Improving an antibody Fv against a GntR family regulator

The target is a GntR family transcriptional regulator from Actinomycetes, possibly a single domain of it.

Target sequence: MRVLDALSEDIREGRIGAGERIPSEAELCARFKVARETARRAVRELRERGVVYTEWGKGTFVRSAESNQGDA

Starting Fv, with heavy chain (HC) and light chain (LC) each numbered sequentially: VH: QVQLVQSGAEVKKPGSSVKVSCKASGGSFSTVLVSWVRQAPGQGLEWMGGINTKKGTTNYAQKFQGRVTITADESTSTAYMELSSLRSEDTAVYYCARFEVTSSRSRRGRKEYKEIWGQGTTVTVSS VL: QSALTQPASVSASPGQSITISCTGTSSNPIFAFFVSWYQQHPGKAPKLLIFDVNKRPSGVSHRFSGSKSGNTASLTISGLQAEDEADYYCASGLSWADRVFGTGTKVTVL

Here is the predicted structure of the unmutated complex.
């Protein structure tokens, strides 16, 4: 909840831009002092809500008008 | 407390360009997120694009890509939207809007979200 | 044009409640986290009523509430008053990055 709320605020307030990569799980663990699974759960929730998407091998990114076109 | 004042109405010929300004006063210094929205007579709201001045990035609706340029001058607290190759269907009221976040003293740690809109700028494109 | 579908008009008598729907499409689905609602009186700029589906900014009446189910968001106005007569727009996405507005709904107070 704390990690999810903070990331959501960062995105809503533009500290993480559209199309930009969010912090890695390791970075989230360090920043919030939480276990890896807690950070993973927050990112999964953002993904399930359609706020972010994951590109294998590159990271997790905030959705933008371009990314909303779906996978081709 | 923040107010957005837009430049005055403009009458333009097809093929020309218009640059609308949006000046903020009394504002917060935490984040500057500006969007531009237009509304043709009798029609709905249409998002044109926005700028994140903290990241130095712009995002444009696909419909306006290539015709719209959004910029900001932080020293004057002014954002600009320029639309080129004007057509009669570009006749509309053009709005700027700014996302603002403040902290509430009466609710420790609580953020308050506002979205402040300019008064609108009428652009008329006629032959 | 606009991708989010709203009814063109809704009317009711003072004191009644109304609900305005906002439905996404397969090409423009509503993102759960970033749904907003705006009120616009004639000749005025829009005013934010609801953000993040169901949250009210300070100064917005508790008579306004928002919800979402599947690909449809809803705005409910309870205790309808004369000043509620206006146009209402839903919007999805981030206002500075990827916004999509609904088609708009005119509310008439009878």
């Amino acid at each position: 909840m704390r990690v999810l709320d903070a990331l959501s605020e960062d995105i809503r307030e533009g500290r993480i831009g559209a199309g930009e990569r969010i912090p890695s799980e390791a970075e989230l663990c360090a920043r919030f002092k939480v276990a890896r699974e807690t950070a993973r759960r927050a990112v999964r929730e953002l993904r399930e809500r359609g706020v972010v998407y994951t590109e294998w091998g590159k990271g997790t990114f905030v959705r933008s008008a371009e990314s909303n076109q779906g996978d081709a | 407390q923040v107010q957005l004042v837009q430049s005055g109405a403009e009458v333009k010929k097809p093929g020309s360009s218009v640059k609308v300004s949006c000046k903020a006063s009394g504002g917060s210094f935490s984040t500057v997120l500006v969007s531009w929205v237009r509304q043709a007579p009798g029609q709905g709201l249409e998002w044109m694009g926005g700028i994140n001045t903290k990241k130095g990035t712009t995002n444009y609706a696909q419909k306006f890509q290539g015709r719209v340029t959004i910029t900001a001058d932080e020293s004057t607290s002014t954002a600009y939207m320029e639309l080129s190759s004007l057509r009669s269907e570009d006749t509309a009221v053009y709005y700027c809007a700014r996302f603002e976040v403040t902290s509430s003293r009466s609710r420790r740690g609580r953020k308050e979200y506002k979205e402040i809109w300019g008064q609108g700028t009428t652009v008329t494109v006629s032959s | 044009q606009s991708a989010l579908t709203q009814p063109a008009s809704v009317s009711a008598s003072p004191g009644q409640s109304i609900t305005i729907s906002c439905t996404g499409t397969s090409s423009n689905p509503i993102f759960a986290f970033f749904v907003s609602w705006y009120q616009q009186h004639p000749g005025k700029a829009p005013k934010l009523l609801i953000f993040d589906v169901n949250k009210r900014p300070s100064g917005v009446s508790h008579r306004f509430s928002g919800s979402k189910s599947g690909n449809t968001a809803s705005l409910t106005i309870s205790g309808l008053q004369a000043e509620d007569e206006a146009d209402y727009y839903c919007a999805s996405g981030l206002s500075w990055a990827d916004r999509v507005f609904g088609t708009g709904t005119k509310v008439t107070v009878l």

All structures and binding outcomes here are computational estimates, and none has been measured.

We begin with LC F33T + LC D52W. In the parent sequence, initially the starting Fv, LC Phe33 rests against target Val51, and LC Asp52 forms a salt bridge with target Arg12. The predicted effect on affinity is strongly detrimental. The mutant has no reliable bound structure, so we can only infer that losing the charge pair, the aromatic packing or both is costly.

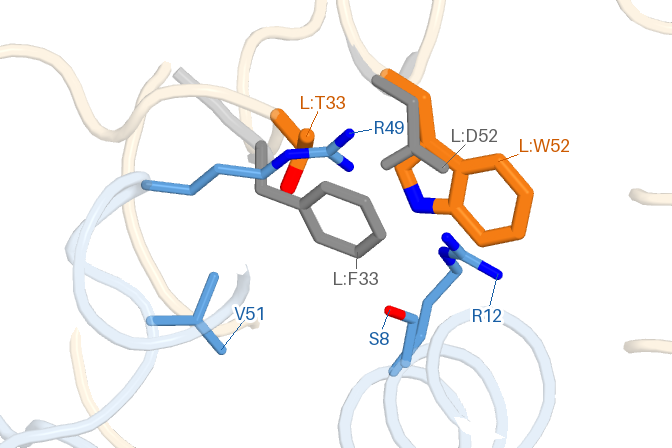
LC D52W + LC F33T overlaid on the parent pose near target Arg12 and Val51, with old side chains gray, new ones orange and target residues blue. Throughout, dashed lines are the polar contacts of just the one model drawn; the text goes by what most predictions agree on, which may be fewer bonds.

The next mutant is HC L33P + LC D52S. HC Leu33 lies against target Glu13 and Gly14, while LC Asp52 pairs with target Arg12. In this model, the edits appear to leave the binder far worse at binding. Again no convincing pose emerges. Removing the carboxylate is a shared suspect, although proline could also distort CDR-H1.

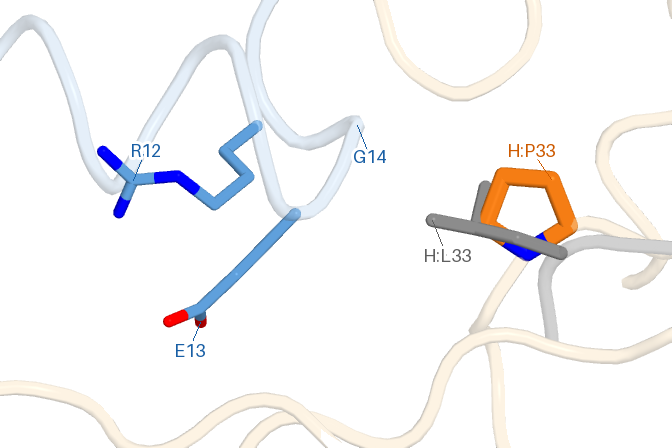
HC L33P overlaid on the parent pose beside target Arg12, Glu13 and Gly14.

Now consider HC F99L + LC A32P. HC Phe99 packs against target Arg12, and LC Ala32 grazes target Arg49. The pair is predicted to render the binder stickier, and this mutant becomes the parent sequence. HC Leu99 keeps the Arg12 contact, LC Pro32 makes no lasting contact, and HC Lys111 loses a salt bridge to target Glu9. The contacts do not explain the gain, though proline may stiffen CDR-L1.

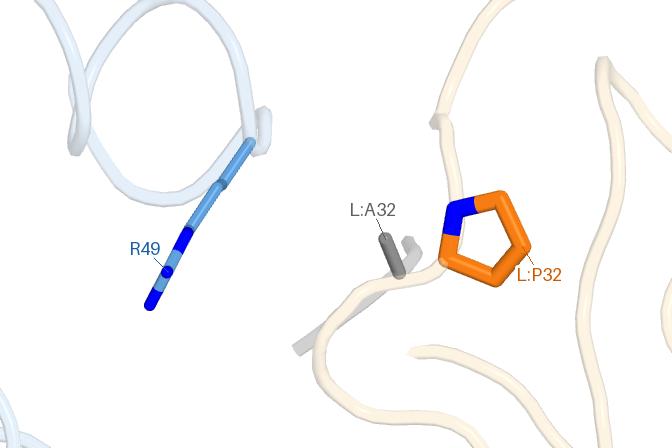
LC A32P near target Arg49.

In LC I30N + LC F33Y + LC F51Y + LC R99Q, only LC Phe33 starts with a steady contact, now against target Arg49. The computed effect on affinity is beneficial, and all four edits carry forward. LC Asn30 hydrogen-bonds to the backbone of target Gly50, LC Tyr33 stays on Arg49, framework LC Tyr51 brushes target Arg12, and LC Gln99 makes no steady contact. LC Asp98 also gains a hydrogen bond to target Asn68. The added polar contacts may help, but no edit can be credited alone.

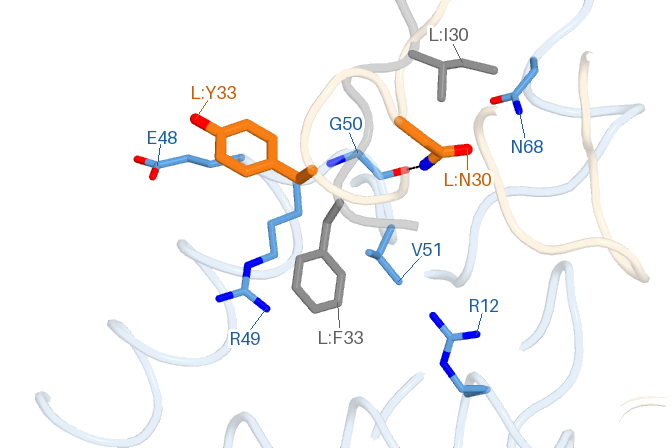
LC F33Y + LC I30N, with target Arg49 and Gly50.

HC R110M + LC L94F alters HC Arg110, which forms a salt bridge with target Asp5, and LC Leu94, which just reaches target Ile11 and Arg12. The modelled binder appears no better or worse at binding, so the parent stays. LC Phe94 packs against target Ile11, Arg12 and Val51, but the salt bridge and two hydrogen bonds to the target backbone disappear. Gains and losses plausibly cancel.

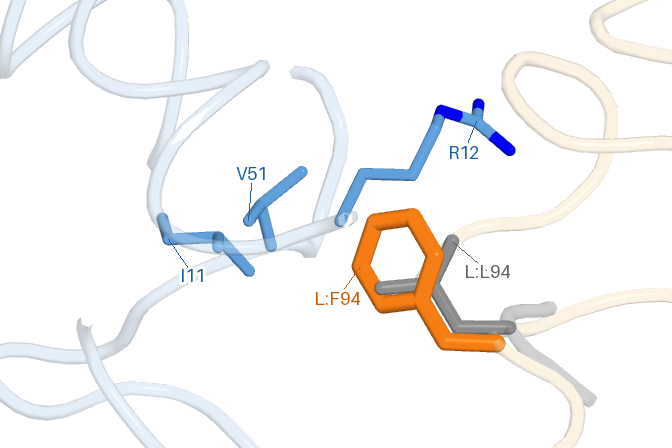
LC L94F beside target Ile11, Arg12 and Val51.

Next comes LC F34Y + LC W96F. LC Phe34 touches target Val51, while LC Trp96 hydrogen-bonds to the backbone of target Arg12 and covers Gly14, Gly17 and Ala18. These edits render the binder much stickier in the prediction, and both join the parent sequence. The pose shifts. LC Tyr34 keeps Val51 and adds packing and a hydrogen bond to target Arg49, LC Phe96 bonds backbone to backbone with Arg12, and LC Leu94 settles against target Ser8, Ile11 and Arg12. The new hydroxyl and the smaller ring may together allow a closer fit.

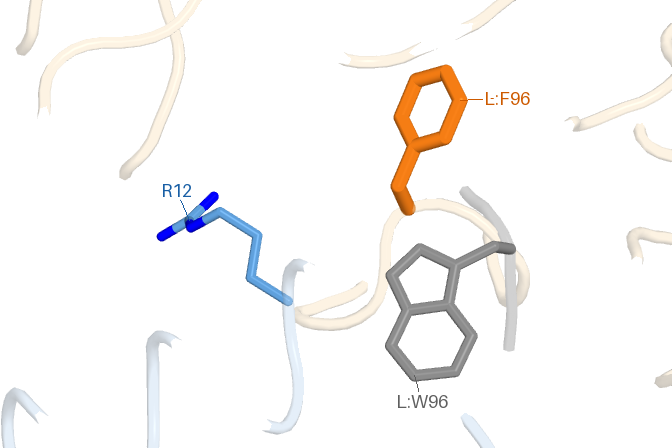
LC W96F near target Arg12, with the old binder overlaid on the new pose.

LC P29I + LC Y34F changes LC Pro29, which rests on target Arg63 and Ser67, and LC Tyr34, which holds target Arg49 and Val51. The expected effect on affinity is strongly detrimental. In a shifted pose, LC Ile29 loses contact and LC Phe34 lies against target Arg12 instead. The missing hydroxyl can no longer bond to Arg49, but losing proline's rigidity may matter too.

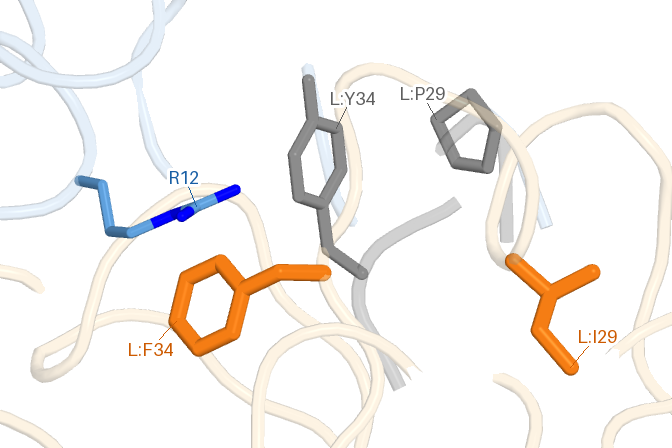
LC Y34F + LC P29I near target Arg12, with the old binder overlaid on the new pose.

Take HC L99G + LC N30I + LC Y33F + LC Y34F. The old residues contact, in order, target Arg12, Gly50, Arg49, and both Arg49 and Val51. In this model, the binder appears far worse at binding, with no dependable pose. The LC edits restore starting residues and strip polar groups, while glycine removes a packing side chain. Either change could contribute.

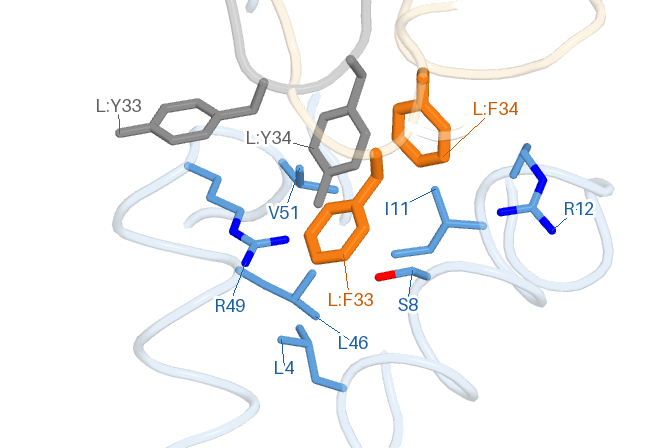
LC Y34F + LC Y33F, with target Arg12, Arg49 and Val51.

In LC S27D + LC S95Y, LC Ser27 starts with a backbone hydrogen bond to target Ser67, and LC Ser95 sits against target Ile11. The edits are predicted to make the binder less sticky. LC Tyr95 reaches target Ala18 as well as Ile11, but the pose moves, LC Asp27 loses contact, and LC Phe96 loses its bond to target Arg12. The larger ring may gain contact at the expense of backbone alignment.

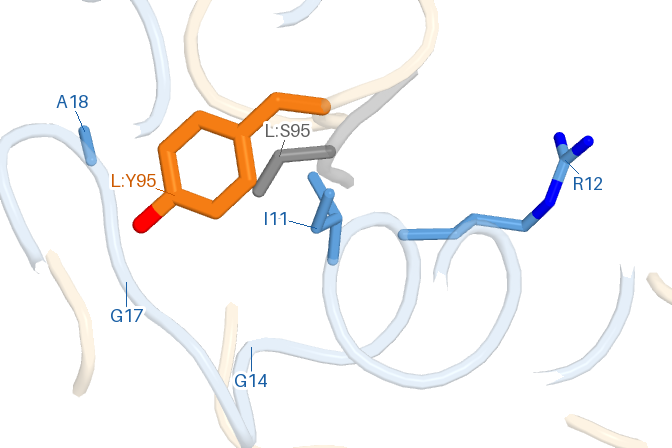
LC S95Y beside target Ile11 and Ala18.

We turn to HC R110M + LC D52V + LC L94M + LC D98I. HC Arg110 now skims target Glu9, LC Asp52 pairs with target Arg12, and LC Leu94 contacts target Ser8, Ile11, Arg12 and Val51. LC Asp98 rests on target Ser64 and Ala65, bonding to the latter's backbone. The computed effect on affinity is strongly detrimental. HC Met110 packs on Glu9, and LC Met94 and LC Ile98 keep most of the old packing, but the Arg12 salt bridge and Ala65 hydrogen bond vanish. Nonpolar contact apparently cannot replace these polar interactions.

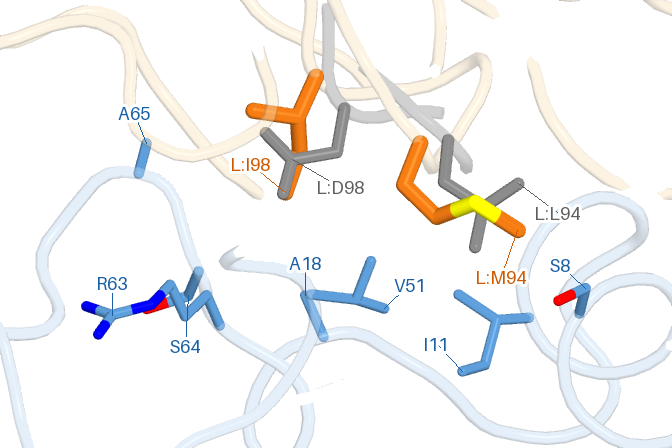
LC L94M + LC D98I, with target Ile11, Val51, Ser64 and Ala65.

Another mutant is LC N30H + LC Y34R + LC Y51P + LC L94N. LC Asn30 touches target Gly50, LC Tyr34 holds target Arg49, LC Tyr51 brushes target Arg12, and LC Leu94 covers target Ile11 and Val51. The modelled binder appears much worse at binding, and no pose can be trusted. Possible causes include a positive charge facing Arg49, a polar group on a hydrophobic patch and a proline in the framework.

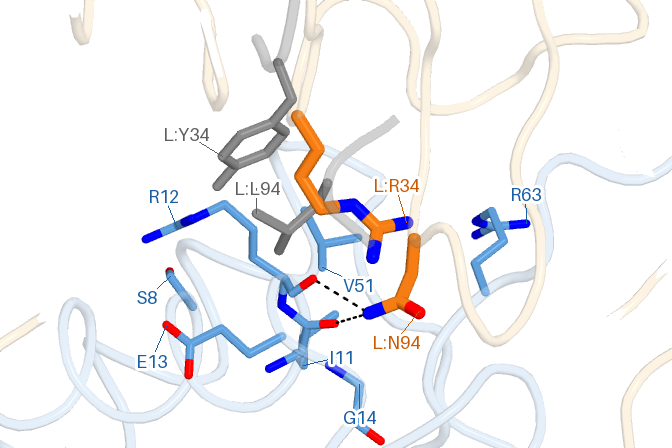
LC Y34R + LC L94N, with target Ile11, Arg12 and Val51.

HC V101S + HC K111Q lies within CDR-H3. HC Val101 grazes target Glu13, while HC Lys111 packs against target Glu9 and Glu13 and forms a salt bridge with Glu13, despite the like charge of target Arg15 nearby. The pair renders the binder far less sticky in the prediction. HC Ser101 makes no steady contact and HC Gln111 hydrogen-bonds to Glu13, but the pose shifts and HC Tyr113 loses its own Glu13 bond. A neutral amide seems a poor substitute for the charge, though serine may share responsibility.

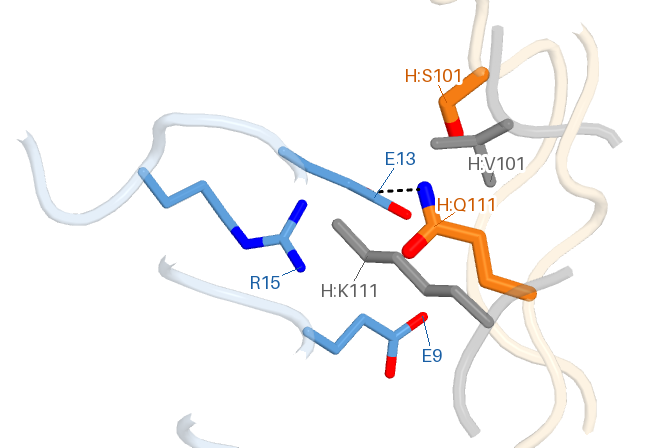
HC K111Q + HC V101S near target Glu9, Glu13 and Arg15, with the old binder overlaid on the new pose.

Consider HC T31N + LC Y33R + LC Y34I + LC S92E. HC Thr31 rests on target Glu13, both tyrosines meet target Arg49, and LC Ser92 skims target Ala65. The expected effect on affinity is strongly detrimental. The binder shifts, HC Asn31 loses contact, LC Ile34 keeps only target Val51, and LC Arg33 and LC Glu92 make only glancing contacts. LC Leu94 also leaves target Ser8 and Ile11. Releasing Arg49 may unseat the neighbouring packing.

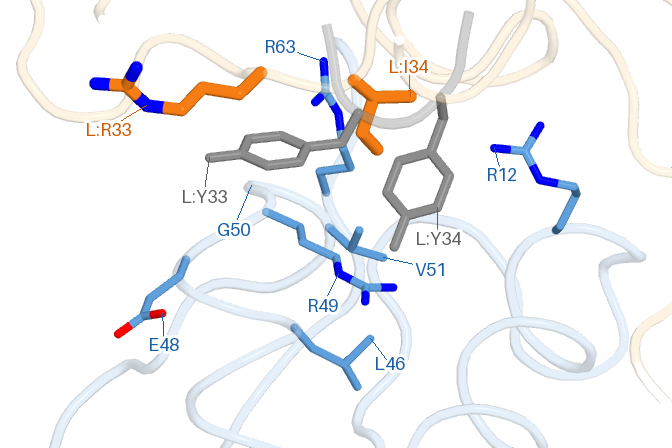
LC Y34I + LC Y33R, with target Glu48, Arg49 and Val51.

HC T31Y + HC N52D + HC L99V + LC Y34H replaces residues that touch target Glu13, the Gly14 backbone, Arg12 and Arg49, respectively. In this model, the binder appears far worse at binding. Without a credible pose, the cause is uncertain. Aspartate cannot donate the hydrogen bond that asparagine can, and histidine may be too short to stand in for tyrosine.

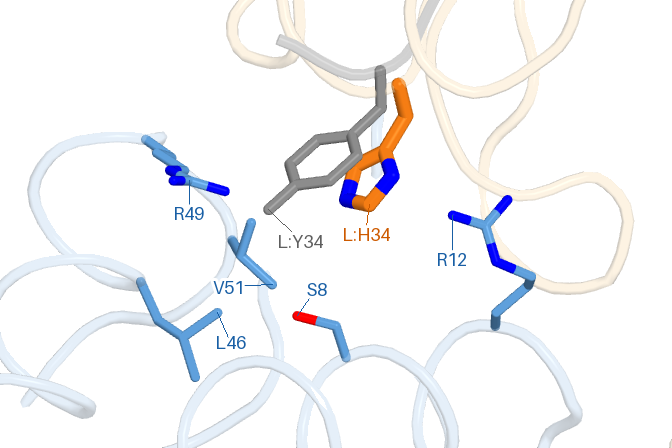
LC Y34H overlaid on the parent pose near target Arg49 and Val51.

In LC N28D + LC L94A, LC Asn28 starts with little more than a brush against target Ala65, whereas LC Leu94 contacts target Ser8, Ile11, Arg12 and Val51. The edits are predicted to render the binder much less sticky. Neither new residue holds a contact, the pose moves, and LC Tyr34 loses its bond to target Arg49. Alanine is probably too small for a site where phenylalanine was tolerated earlier.

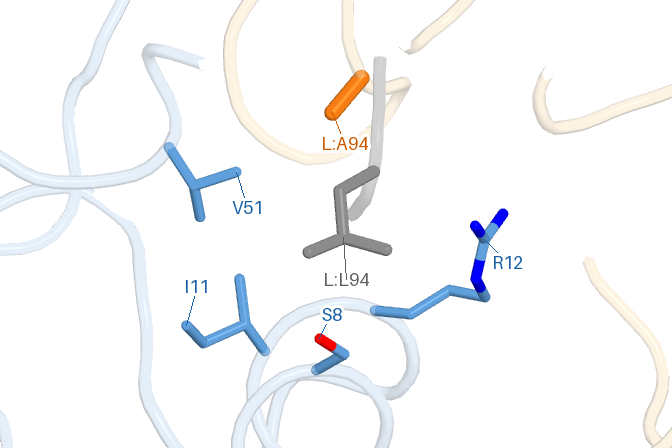
LC L94A, with target Ser8, Ile11, Arg12 and Val51.

Now take HC K55V + LC Y33R. HC Lys55 bonds to the backbone of target Arg15 and pairs with target Glu20, while LC Tyr33 lies on target Arg49. The computed effect on affinity is detrimental. HC Val55 loses both interactions, and LC Arg33 still packs on Arg49 but brings like charges together. Both edits plausibly worsen the electrostatic match.

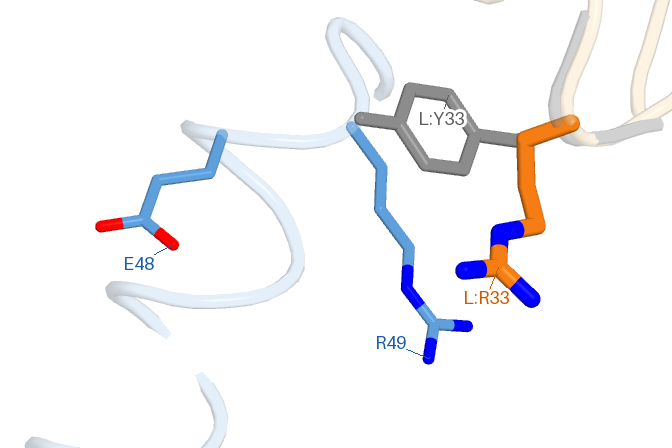
LC Y33R beside target Glu48 and Arg49.

LC Y33R + LC Y34N + LC D52G + LC S92P changes the two tyrosines on target Arg49, the aspartate paired with target Arg12, and the serine grazing target Ala65. The modelled binder appears far worse at binding and finds no reliable pose. Disturbing the partners of both arginines at once is a likely reason.

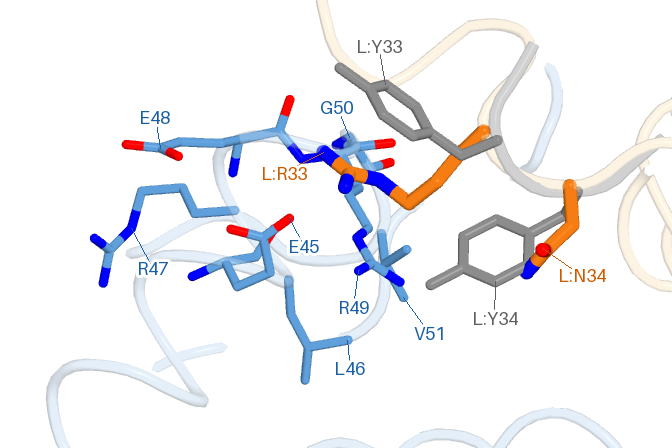
LC Y34N + LC Y33R overlaid on the parent pose near target Arg49 and Val51.

In HC L33W + HC R110S + LC P29L + LC F96L, the old residues contact, in order, target Glu13 and Gly14, Glu9 (lightly), Arg63 and Ser67, and the Arg12 backbone. The edits render the binder far less sticky in the prediction. The pose shifts, HC Trp33 keeps only Gly14, and HC Ser110 and LC Leu29 lose contact, although LC Leu96 retains the backbone bond. Extra bulk in CDR-H1 or a looser CDR-L1 could be responsible.

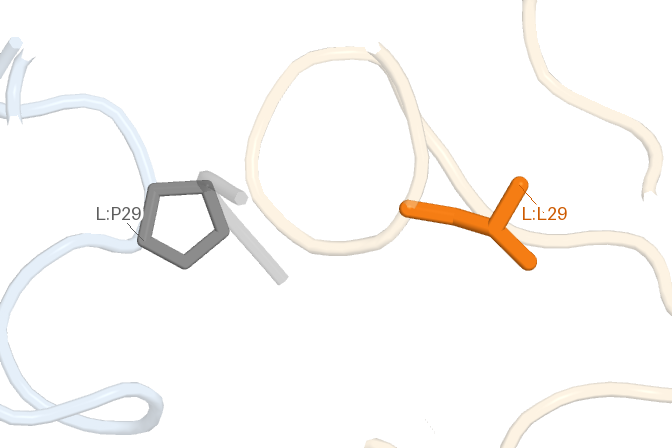
LC P29L, with the old binder overlaid on the new pose and no target residue close enough to draw.

The best design is therefore the parent sequence carrying HC F99L + LC I30N + LC A32P + LC F33Y + LC F34Y + LC F51Y + LC W96F + LC R99Q. It is predicted to bind far better than the starting Fv, with a confidently modelled interface.

Final sequence: VH: QVQLVQSGAEVKKPGSSVKVSCKASGGSFSTVLVSWVRQAPGQGLEWMGGINTKKGTTNYAQKFQGRVTITADESTSTAYMELSSLRSEDTAVYYCARLEVTSSRSRRGRKEYKEIWGQGTTVTVSS VL: QSALTQPASVSASPGQSITISCTGTSSNPNFPYYVSWYQQHPGKAPKLLIYDVNKRPSGVSHRFSGSKSGNTASLTISGLQAEDEADYYCASGLSFADQVFGTGTKVTVL

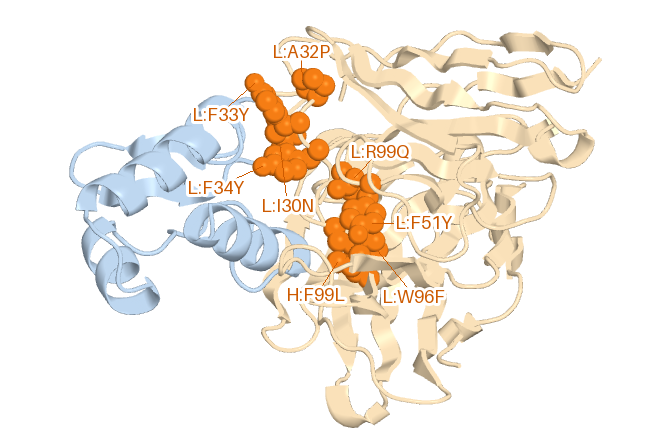
The whole final complex, with the target pale blue, the binder pale orange and side chains that differ from the start as orange spheres.

What does this target want? The predictions favor complementary charges around its helical Arg12 and Glu13. Arg12 takes a carboxylate from LC Asp52, packing from HC Leu99 and a backbone bond from LC Phe96. Glu13 takes a positive charge from HC Lys111, a hydrogen bond from HC Tyr113, and packing from HC Thr31 and HC Leu33. Target Arg49 suits tyrosines at LC 33 and LC 34, the latter adding a hydrogen bond, while target Ile11 and Val51 suit a sizeable hydrophobe at LC 94.

At the edges, the models favor hydrogen-bond donors at HC Asn52 and HC Lys55 for the target's Gly14 and Arg15 backbone, with the lysine also pairing with target Glu20. LC Ser27, LC Pro29 and LC Asp98 hold the target loop from Arg63 to Ser67. The predictions argue against removing the charges at LC 52 and HC 111, replacing LC Tyr34, putting a small or polar residue at LC 94, or facing target Arg49 with another arginine. Because every mutant combines edits, each of these preferences remains an inference.